# Reading a Charged Surface: A Minibinder on a MarR-Family Regulator

## The target and its site

The target is a DNA-binding transcriptional regulator of the MarR family from Cellulomonas; the sequence shown may be one domain of it.

Target sequence: MVTSRVFPGNVGAVTDDAQEPDGDQARPGDCAAPGGTAGRPRPDRNRPSEPSEELLELLHDVLRTVRRDAAERLGDDITPGQLRLLRTLDRCDRPRRLGELAVALDVAPRSVTSKVDQAEQDGWVRRVPDPDDRRATLVELTDAGHDLLDRMSARRHEGARARLEVLDDDEQRTLLDLLRRVARD

The binder is a minibinder of 69 residues, built around three helices.

Starting binder sequence: MEDNISEISDEELLILAEEVFYKALAQLKDSPRMQYYINRLVYYLENYPNKDSEAYKEVKSMRIFLEML

In silico complex, binder last:
Amino acid sequence: MVTSRVFPGNVGAVTDDAQEPDGDQARPGDCAAPGGTAGRPRPDRNRPSEPSEELLELLHDVLRTVRRDAAERLGDDITPGQLRLLRTLDRCDRPRRLGELAVALDVAPRSVTSKVDQAEQDGWVRRVPDPDDRRATLVELTDAGHDLLDRMSARRHEGARARLEVLDDDEQRTLLDLLRRVARD
Amino acid sequence: MEDNISEISDEELLILAEEVFYKALAQLKDSPRMQYYINRLVYYLENYPNKDSEAYKEVKSMRIFLEML
Repeated sequence: MVTSRVFPGNVGAVTDDAQEPDGDQARPGDCAAPGGTAGRPRPDRNRPSEPSEELLELLHDVLRTVRRDAAERLGDDITPGQLRLLRTLDRCDRPRRLGELAVALDVAPRSVTSKVDQAEQDGWVRRVPDPDDRRATLVELTDAGHDLLDRMSARRHEGARARLEVLDDDEQRTLLDLLRRVARD
Repeated sequence: MEDNISEISDEELLILAEEVFYKALAQLKDSPRMQYYINRLVYYLENYPNKDSEAYKEVKSMRIFLEML
């Protein structure tokens, strides 16, 4: 019944960089009042949570840290929208029409045209005639576009490795093994 | 029709965006439904007026993470 309460513990996401907000989310659950015996304080935010509650908090914190690192590593080389365009083309086994890309990206056709114009100007994609329909233009990755995607993948892997390097090799193996056991159905 | 993103607080933005972010993570990678949820985050980023806020930066990081996944 109350397990979804722990899920709304997005409190951490709201207040992580603020000073400690409190009420029931911050106070211990046993009696500690001097001179007063009534009222058992609830755990404060500095006490260890129950293991299941702490698990959710830690997973959220780790995920937030990993995504902030990914945002920094994207850099100025490419915008996120251009990255999604290039990755969509990379998943395709052949050049695609602008209309097909608009559907695949779930965006308006003119938005795709603008993204393709910019990516072509930057050298990541090229337009080629559709041999089956002379009024249509296809879009494909250039070698530079493929190389950019390889660099983005390498940056993400390096970031994940850097996060794990706070642990030694045995600790990393143990962490991954434990996470696999917890995630297994 | 559209959510009124221009009139919500930073906290409300984060609540909405986190829900969308976790729905996106639940999808098959690169699926049409994942694209839909990424586009919801793009809509929030395009229409939220306070682009210097920490909440906006968090939503931006959510969007970028999904794009690099």

Every structure here is a computed model, and whether a replacement helps or hurts binding is likewise a computational prediction that no experiment has confirmed.

The site is rich in arginine. One target helix offers His60, Leu63, Arg64, Arg67, Arg68, Ala71 and Leu74; nearby lie Pro80, Arg84, Arg87 and Arg91, with Ala104 to Asp106 at one edge and Met152 to Arg156 at another. In the starting model, the binder's third helix supplies most of the contacts: Glu58 and Glu67 form salt bridges with target arginines, while Ile64 and Met68 cover nonpolar ground. Each mutant below is compared with the current lead, the best design so far.

## Around Ala71, Pro80 and His60

The first mutant is D30E + Q35D + I64W. In the binder, Asp30 forms salt bridges with the target's Arg87 and Arg91, Gln35 hydrogen-bonds to Arg84, and Ile64 packs against Ala71, Leu74 and Pro80. Put simply, D30E + Q35D + I64W is predicted to make this binder stick to the target less tightly, so the starting design remains the lead. The model finds no dependable placement for the mutant. One likely factor is size, since tryptophan is much bulkier than the isoleucine it replaces.

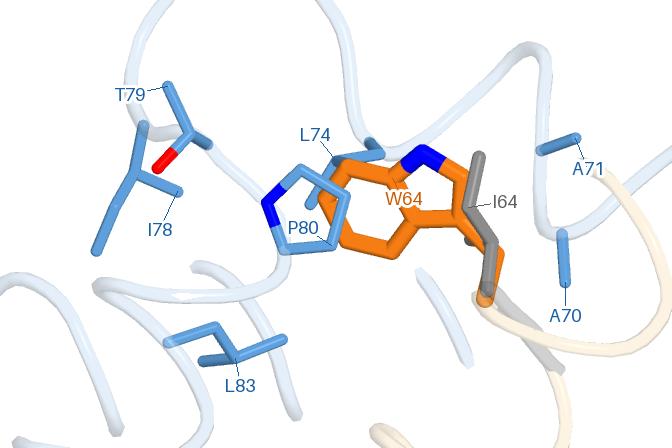
Close-up of I64W laid onto the earlier design's pose, with the old side chain in gray, the new one in orange and target residues including Ala71, Leu74 and Pro80 in blue. In every panel, a dashed line is a polar contact in that particular model; the text counts only contacts that most of the models share.

The next mutant is E11Y + K29I + V42I. Binder Glu11 has no steady target contact, Lys29 sits near the like-charged Arg87 of the target, and Val42 only grazes Arg84. E11Y + K29I + V42I, applied to this binder, is predicted to yield a looser binder of the target, and the lead is unchanged. No trustworthy pose emerges. The old contacts do not explain the result; removing Lys29's like charge might even have looked favorable.

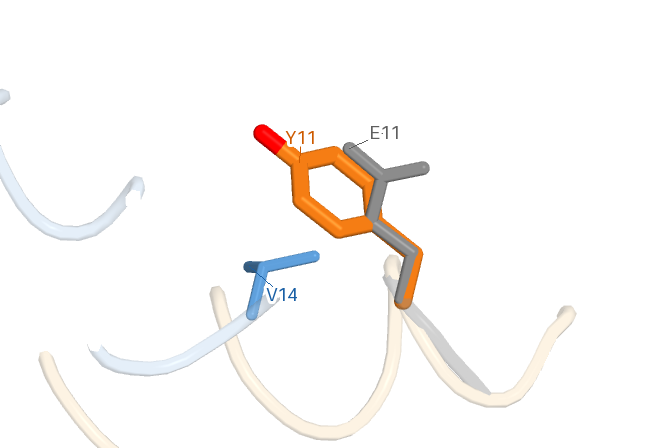
Close-up of E11Y laid onto the earlier design's pose, with the target's Val14.

N39L + I64F follows. Binder Asn39 hydrogen-bonds to the target's Arg84 and to the backbone of Leu105 and Asp106; Ile64 packs on Ala71, Leu74 and Pro80. When N39L + I64F is applied, contact with the target should weaken greatly, and the lead stands. The modelled complex is too uncertain to read. Leucine cannot form the side-chain hydrogen bonds of asparagine, which probably contributes, though the larger Phe64 may matter too.

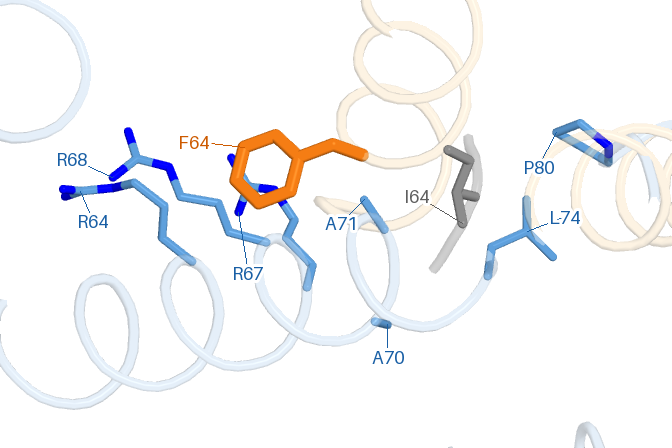
Close-up of I64F laid onto the earlier design's pose, with target residues including Arg67, Ala71, Leu74 and Pro80.

In F65M + L66M + E67I, three neighbors on the binder's third helix change. Phe65 packs on the target's Leu63, Val66 and Arg67; Leu66 makes only slight contact with Arg87; Glu67 forms a salt bridge with Arg84 and packs on it and Pro80, while its backbone hydrogen-bonds to Arg87. For the F65M + L66M + E67I variant, predicted affinity for the target relative to the current lead falls steeply, so the lead is kept. Its position on the target cannot be assigned with confidence. A plausible reason is that isoleucine has no negative charge to offer Arg84.

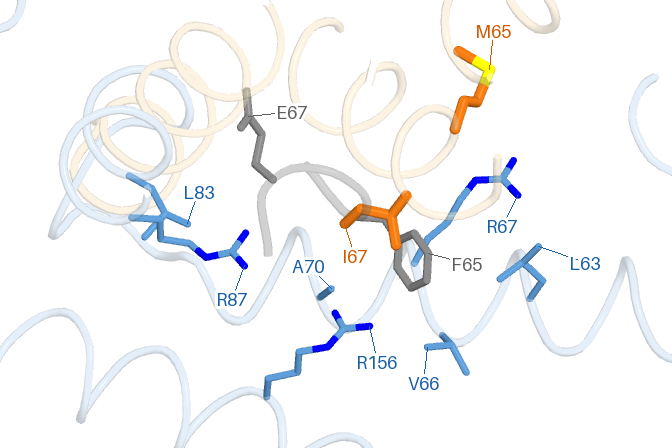
Close-up of F65M and E67I laid onto the earlier design's pose, with target residues including Leu63, Val66, Arg67 and Arg87.

The mutant E18M + Y22L changes the first helix. Binder Glu18 lies at the fringe of the target's His60, and Tyr22 both hydrogen-bonds to His60 and packs on Leu63. Put simply, E18M + Y22L is predicted to make this binder stick to the target far less tightly, and the lead does not change. No reliable arrangement is found. Leucine keeps nonpolar character but loses tyrosine's hydroxyl, and with it, probably, the hydrogen bond to His60.

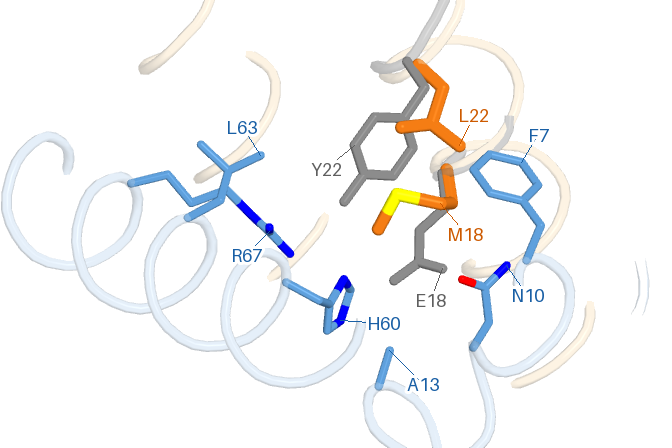
Close-up of Y22L and E18M laid onto the earlier design's pose, with target residues including His60, Leu63 and Arg67.

## Arg91 and the end of the binder chain

S31E + L69G comes next. Binder Ser31 has no steady contact, and Leu69, the final residue, only brushes the target's Arg87 and Arg156. S31E + L69G, applied to this binder, is predicted to yield a tighter binder of the target, and it becomes the current lead. Glu31 now packs on Arg91 and forms a salt bridge with it, while the backbone of Gly69 hydrogen-bonds to Ser153 and Arg156. The pose shifts: Gln35 gains a hydrogen bond to Arg91, and Asp30 loses its salt bridge with Arg87. Opposite charge at Arg91 is a likely benefit, but the two replacements cannot be separated.

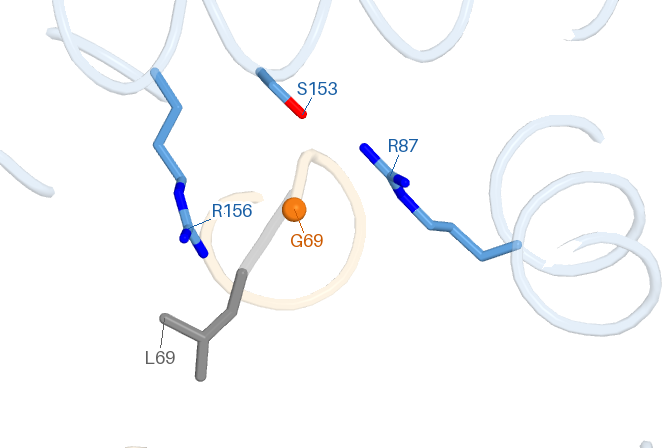
Close-up of L69G, with the target's Arg87, Ser153 and Arg156.

The mutant L25I + M68D is built on this lead. Binder Leu25 packs on the target's Leu63. Met68 packs on Ala70, Met152, Arg155 and Arg156, and its backbone hydrogen-bonds to Arg87 and Ser153. When L25I + M68D is applied, contact with the target should weaken greatly, and the lead holds. The model commits to no clear pose. Aspartate is a poor substitute for methionine beside nonpolar Ala70 and Met152, which may account for part of the loss.

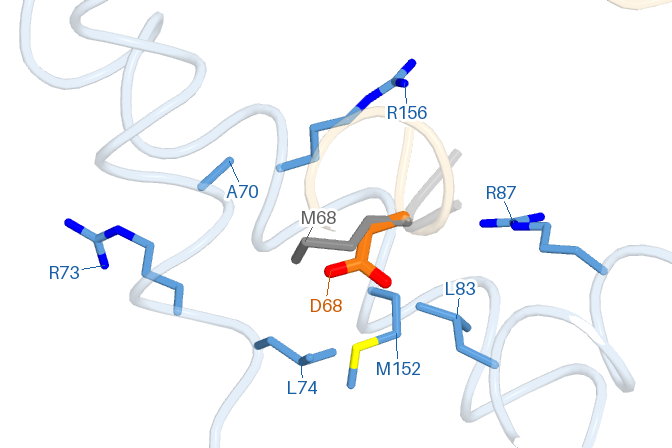
Close-up of M68D laid onto the earlier design's pose, with target residues including Ala70, Leu74, Met152 and Arg156.

E18R + Y22H + F65Y combines two helices. Binder Glu18 lightly meets the target's His60; Tyr22 hydrogen-bonds to His60 and packs on it and Leu63; Phe65 packs on Arg67, Ala70 and Arg156, with a backbone hydrogen bond to Arg156. For the E18R + Y22H + F65Y variant, predicted affinity for the target relative to the current lead falls sharply, and the lead remains. The predicted placement is unreliable. Arg18 brings positive charge to an already positive surface, a likely handicap, but the three effects stay entangled.

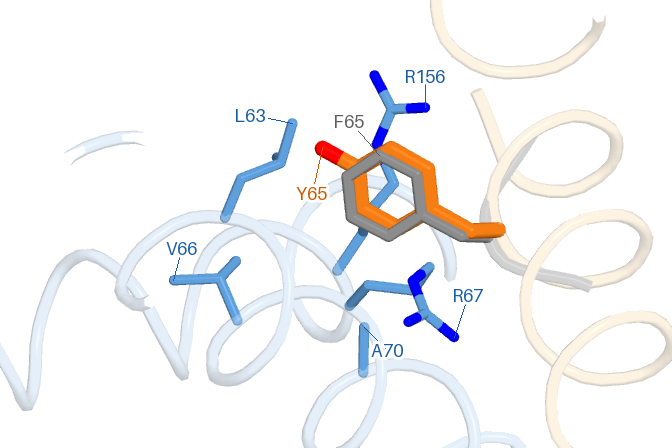
Close-up of F65Y laid onto the earlier design's pose, with target residues including Leu63, Arg67, Ala70 and Arg156.

In I38Q + M62D + G69Y, binder Ile38 barely reaches the target's Arg84 and Arg91, Met62 packs on Arg67, and Gly69 uses its backbone to hydrogen-bond to Ser153 and Arg156. Put simply, I38Q + M62D + G69Y is predicted to make this binder stick to the target much less tightly, leaving the lead in place. No firm pose is available. Tyrosine's bulk at position 69, where glycine has no side chain, is one possible cause.

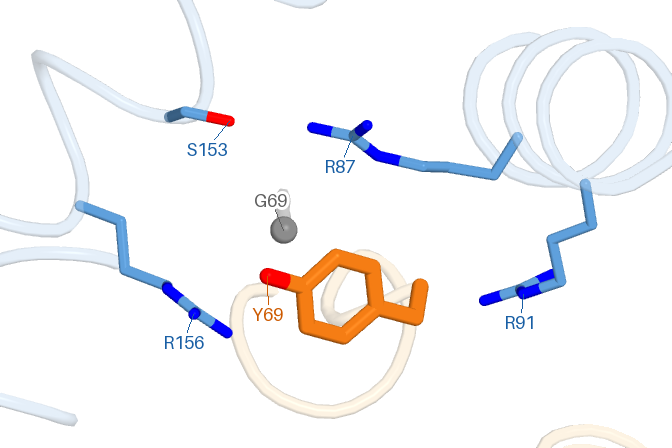
Close-up of G69Y laid onto the earlier design's pose, with the target's Arg87, Arg91, Ser153 and Arg156.

## Arg84, Arg64 and the third helix

The mutant R63K + E67A changes two charged binder residues. Arg63 packs on the target's Pro80 but sits near like-charged Arg84. Glu67 packs on Leu83 and Arg84, forms a salt bridge with Arg84, and hydrogen-bonds through its backbone to Arg87. R63K + E67A, applied to this binder, is predicted to yield a far looser binder of the target, and the lead stays. The model cannot place it securely. Lysine preserves the charge at 63, whereas alanine removes the one at 67, so the lost salt bridge is the likelier problem.

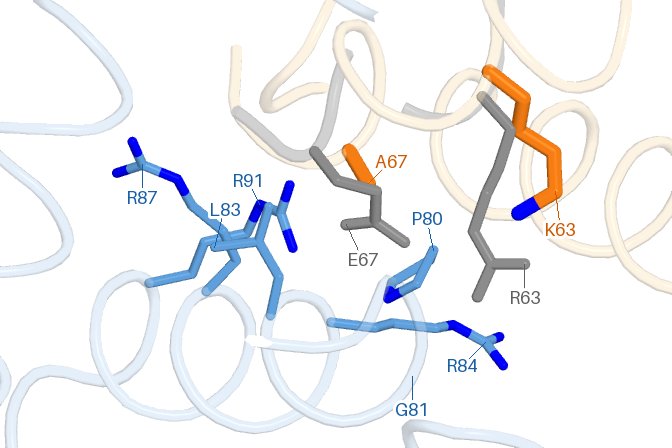
Close-up of E67A and R63K laid onto the earlier design's pose, with target residues including Pro80, Leu83, Arg84 and Arg87.

E18F + Q35W + E67Y puts three aromatic residues on the binder. Glu18 has only marginal contact with the target's His60, Gln35 hydrogen-bonds to Arg91, and Glu67 holds the Arg84 salt bridge, packing on Leu83 and Arg84. When E18F + Q35W + E67Y is applied, contact with the target should weaken greatly, and the lead carries on. Again the pose is unresolved. Tyrosine has a ring but not glutamate's negative charge, a probable disadvantage beside Arg84.

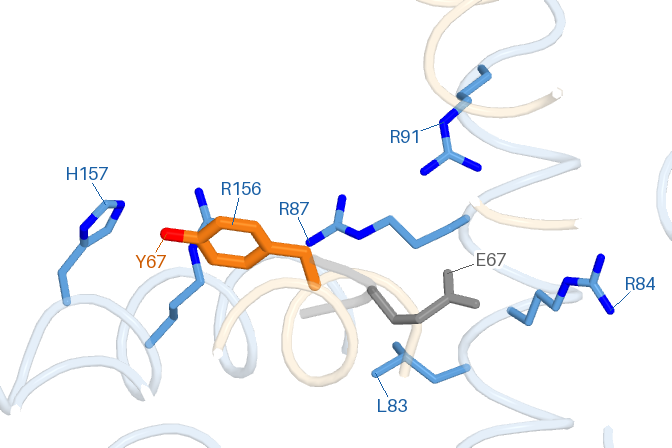
Close-up of E67Y laid onto the earlier design's pose, with target residues including Leu83, Arg84, Arg87 and Arg156.

Next is E31W + E58D + L66I. Binder Glu31 packs on the target's Arg91 and forms a salt bridge with it, Glu58 forms salt bridges with Arg67 and Arg68, and Leu66 has slight contact with Arg156. For the E31W + E58D + L66I variant, predicted affinity for the target relative to the current lead rises, and it takes over as lead. Trp31 packs on Arg87, Thr88 and Arg91; Asp58 forms a salt bridge with Arg64 instead; Ile66 still has little contact. The pose shifts, Ile38 gains packing on Arg84, and Gln35 loses its hydrogen bond to Arg91. Tryptophan's broad aromatic surface can suit arginine side chains, though its share of the gain is unknown.

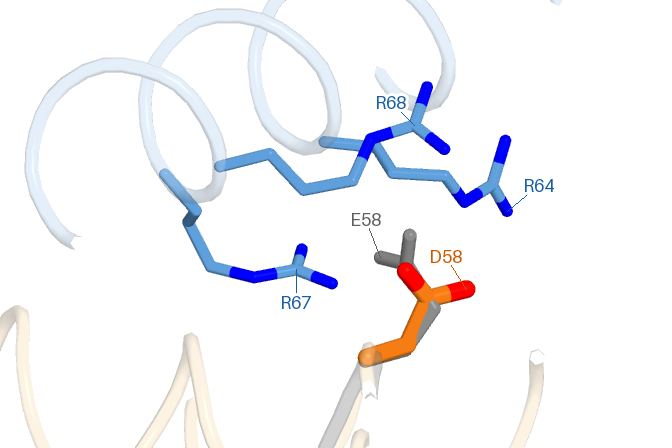
Close-up of E58D, with the old binder laid onto the new pose and the target's Arg64, Arg67 and Arg68.

The mutant E67D + M68I alters adjacent binder positions. Glu67 has its salt bridge with the target's Arg84 and packs on Leu83; Met68 packs on Ala70, Leu74, Arg155 and Arg156, with backbone hydrogen bonds to Arg87 and Ser153. Put simply, E67D + M68I is predicted to make this binder stick to the target far less tightly, and the lead is retained. No convincing pose results. Aspartate keeps the charge but is shorter, so it may not reach Arg84 as well; Ile68 could also contribute.

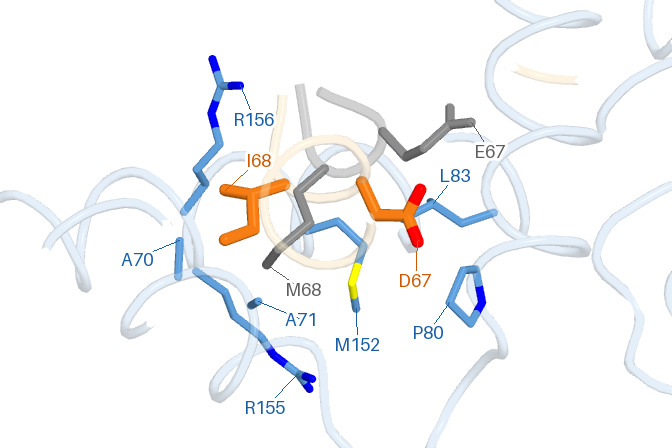
Close-up of M68I and E67D laid onto the earlier design's pose, with target residues including Ala70, Pro80, Met152 and Arg156.

## From Arg67 to Ala104

S61D + F65Y returns to the binder's third helix. Ser61 hydrogen-bonds to the target's Arg67 and packs on Arg67 and Arg68; Phe65 packs on Arg67, Ala70 and Arg156, with its backbone hydrogen-bonded to Arg156. S61D + F65Y, applied to this binder, is predicted to yield a tighter binder of the target, and it becomes the lead. Asp61 packs on Arg67, Arg68 and Ala71, and Tyr65 keeps all of Phe65's contacts. As the pose shifts, Glu18 gains a salt bridge with Arg67, while Trp31 moves off Arg87 and Thr88 and onto Cys92. Negative charge near Arg67 and Arg68 is a reasonable explanation, but the pair was not split.

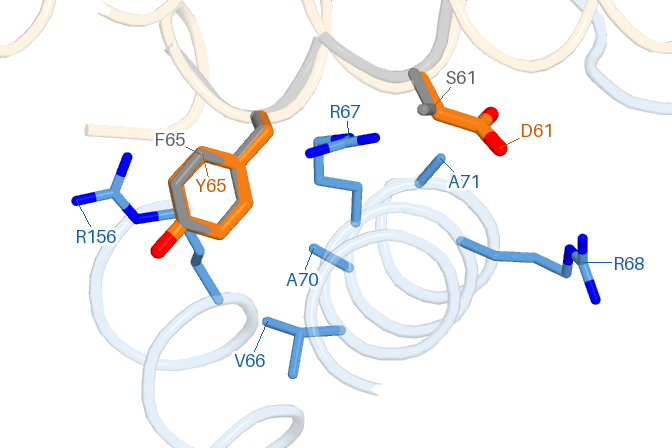
Close-up of F65Y and S61D, with the old binder laid onto the new pose and target residues including Arg67, Arg68, Ala70 and Arg156.

In F21L + Y56E, binder Phe21 packs on the target's Arg67, and Tyr56 has no steady contact. When F21L + Y56E is applied, contact with the target should weaken greatly, and the lead is undisturbed. The mutant's pose is not dependable. Leucine lacks the aromatic ring that phenylalanine can set against arginine, a likely factor; Tyr56's lack of contact leaves its role unexplained.

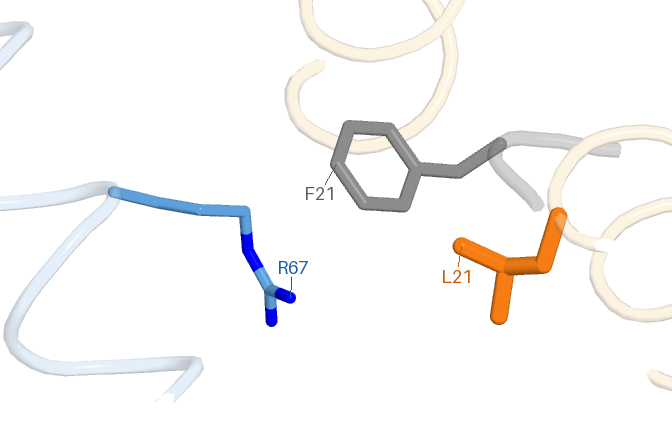
Close-up of F21L laid onto the earlier design's pose, with the target's Arg67.

D30N + V42H follows. Binder Asp30 no longer has a steady target contact in this lead, and Val42 packs on the target's Arg84. For the D30N + V42H variant, predicted affinity for the target relative to the current lead stays about level, so the replacements are not carried forward. Asn30 still makes no steady contact and His42 still packs on Arg84, in keeping with the small effect. The pose shifts, and Arg63 loses both its packing on Pro80 and its like-charge proximity to Arg84.

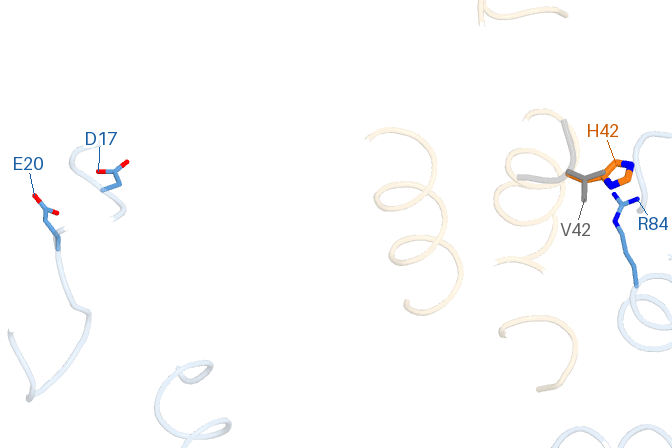
Close-up of V42H, with the target's Asp17, Glu20 and Arg84.

The mutant W31E + P32I + Q35N changes one face of the binder's second helix. Trp31 packs on the target's Arg91 and Cys92, Pro32 has no steady contact, and Gln35 hydrogen-bonds to Thr88 and Arg91. Put simply, W31E + P32I + Q35N is predicted to make this binder stick to the target more tightly, and it becomes the lead. Glu31 forms a salt bridge with Arg91 and a hydrogen bond to Thr88. Ile32 packs on Ala104. Asn35 hydrogen-bonds to Thr88 and the backbone of Ala104, and packs on Arg84, Ala104 and Leu105. The mix of charged, nonpolar and polar contacts plausibly suits this edge, but no single replacement can claim the gain.

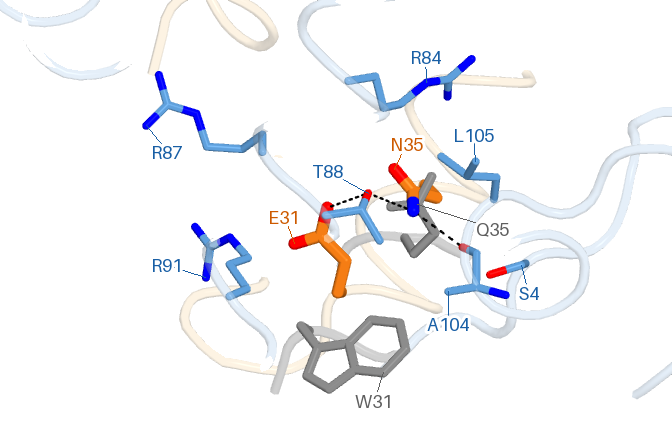
Close-up of Q35N and W31E, with target residues including Arg84, Thr88, Arg91 and Ala104.

Y36S + I64T + E67A is made from that lead. Binder Tyr36 has no steady contact, Ile64 packs on the target's Ala71 and Leu74, and Glu67 packs on Leu83 and Arg84 and forms a salt bridge with Arg84. Y36S + I64T + E67A, applied to this binder, is predicted to yield a far looser binder of the target, and the lead survives. The model gives no secure pose. Alanine cannot replace glutamate's charge, and threonine is more polar than isoleucine; either may contribute.

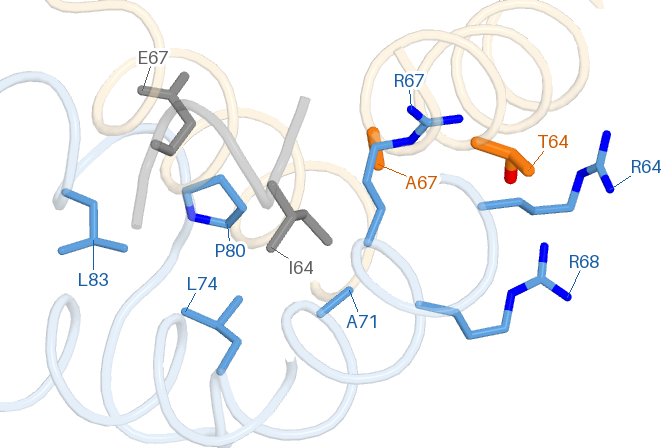
Close-up of E67A and I64T laid onto the earlier design's pose, with target residues including Ala71, Leu74, Pro80 and Leu83.

## The complete interface

The best design overall is the W31E + P32I + Q35N mutant, which also carries L69G, E58D, L66I, S61D and F65Y from earlier leads. It is predicted to bind far more tightly than the starting design.

Final binder sequence: MEDNISEISDEELLILAEEVFYKALAQLKDEIRMNYYINRLVYYLENYPNKDSEAYKDVKDMRIYIEMG

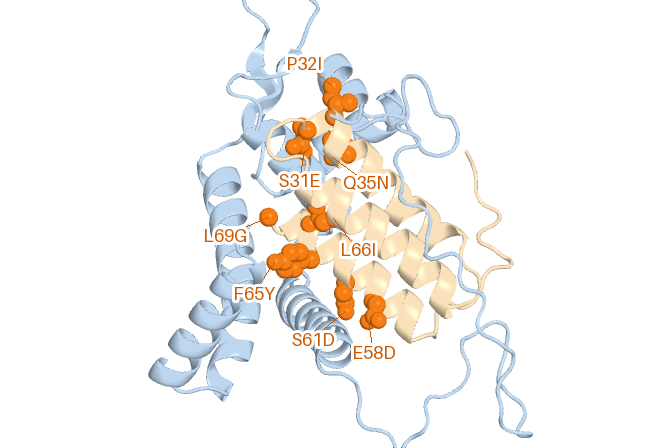
The whole final complex, with the target in pale blue, the binder in pale orange and the side chains that differ from the start as orange spheres.

## What this target wants from a binder

The predictions favor negative charge set among the target's arginines. Binder position 67 is the most consistent case: isoleucine, alanine, tyrosine and even the shorter aspartate all accompany large predicted losses, so glutamate beside Arg84 looks worth keeping, although other replacements were always present. Aspartate at 58 and 61 appears in improved designs, facing Arg64, Arg67 and Arg68. Position 31 is more flexible, since both glutamate and tryptophan occur in successive leads.

Nonpolar contacts matter as well. At position 64, isoleucine beside Ala71 and Leu74 is favored over tryptophan, phenylalanine and threonine, and at position 68 methionine is favored over aspartate and isoleucine. Position 65 accepts phenylalanine or tyrosine against Arg67 and Ala70, while Phe21 and Tyr22 are best left aromatic.

Along the second helix, Asn35 and Asn39 supply polar contacts near Ala104 and Leu105, with Ile32 adding a nonpolar one. At the chain's end, glycine is in the best design and tyrosine fares badly. The predictions advise against removing Glu67's charge, adding bulk at position 64 or placing positive charge at position 18. Because replacements came in groups, these are well-grounded expectations rather than isolated effects.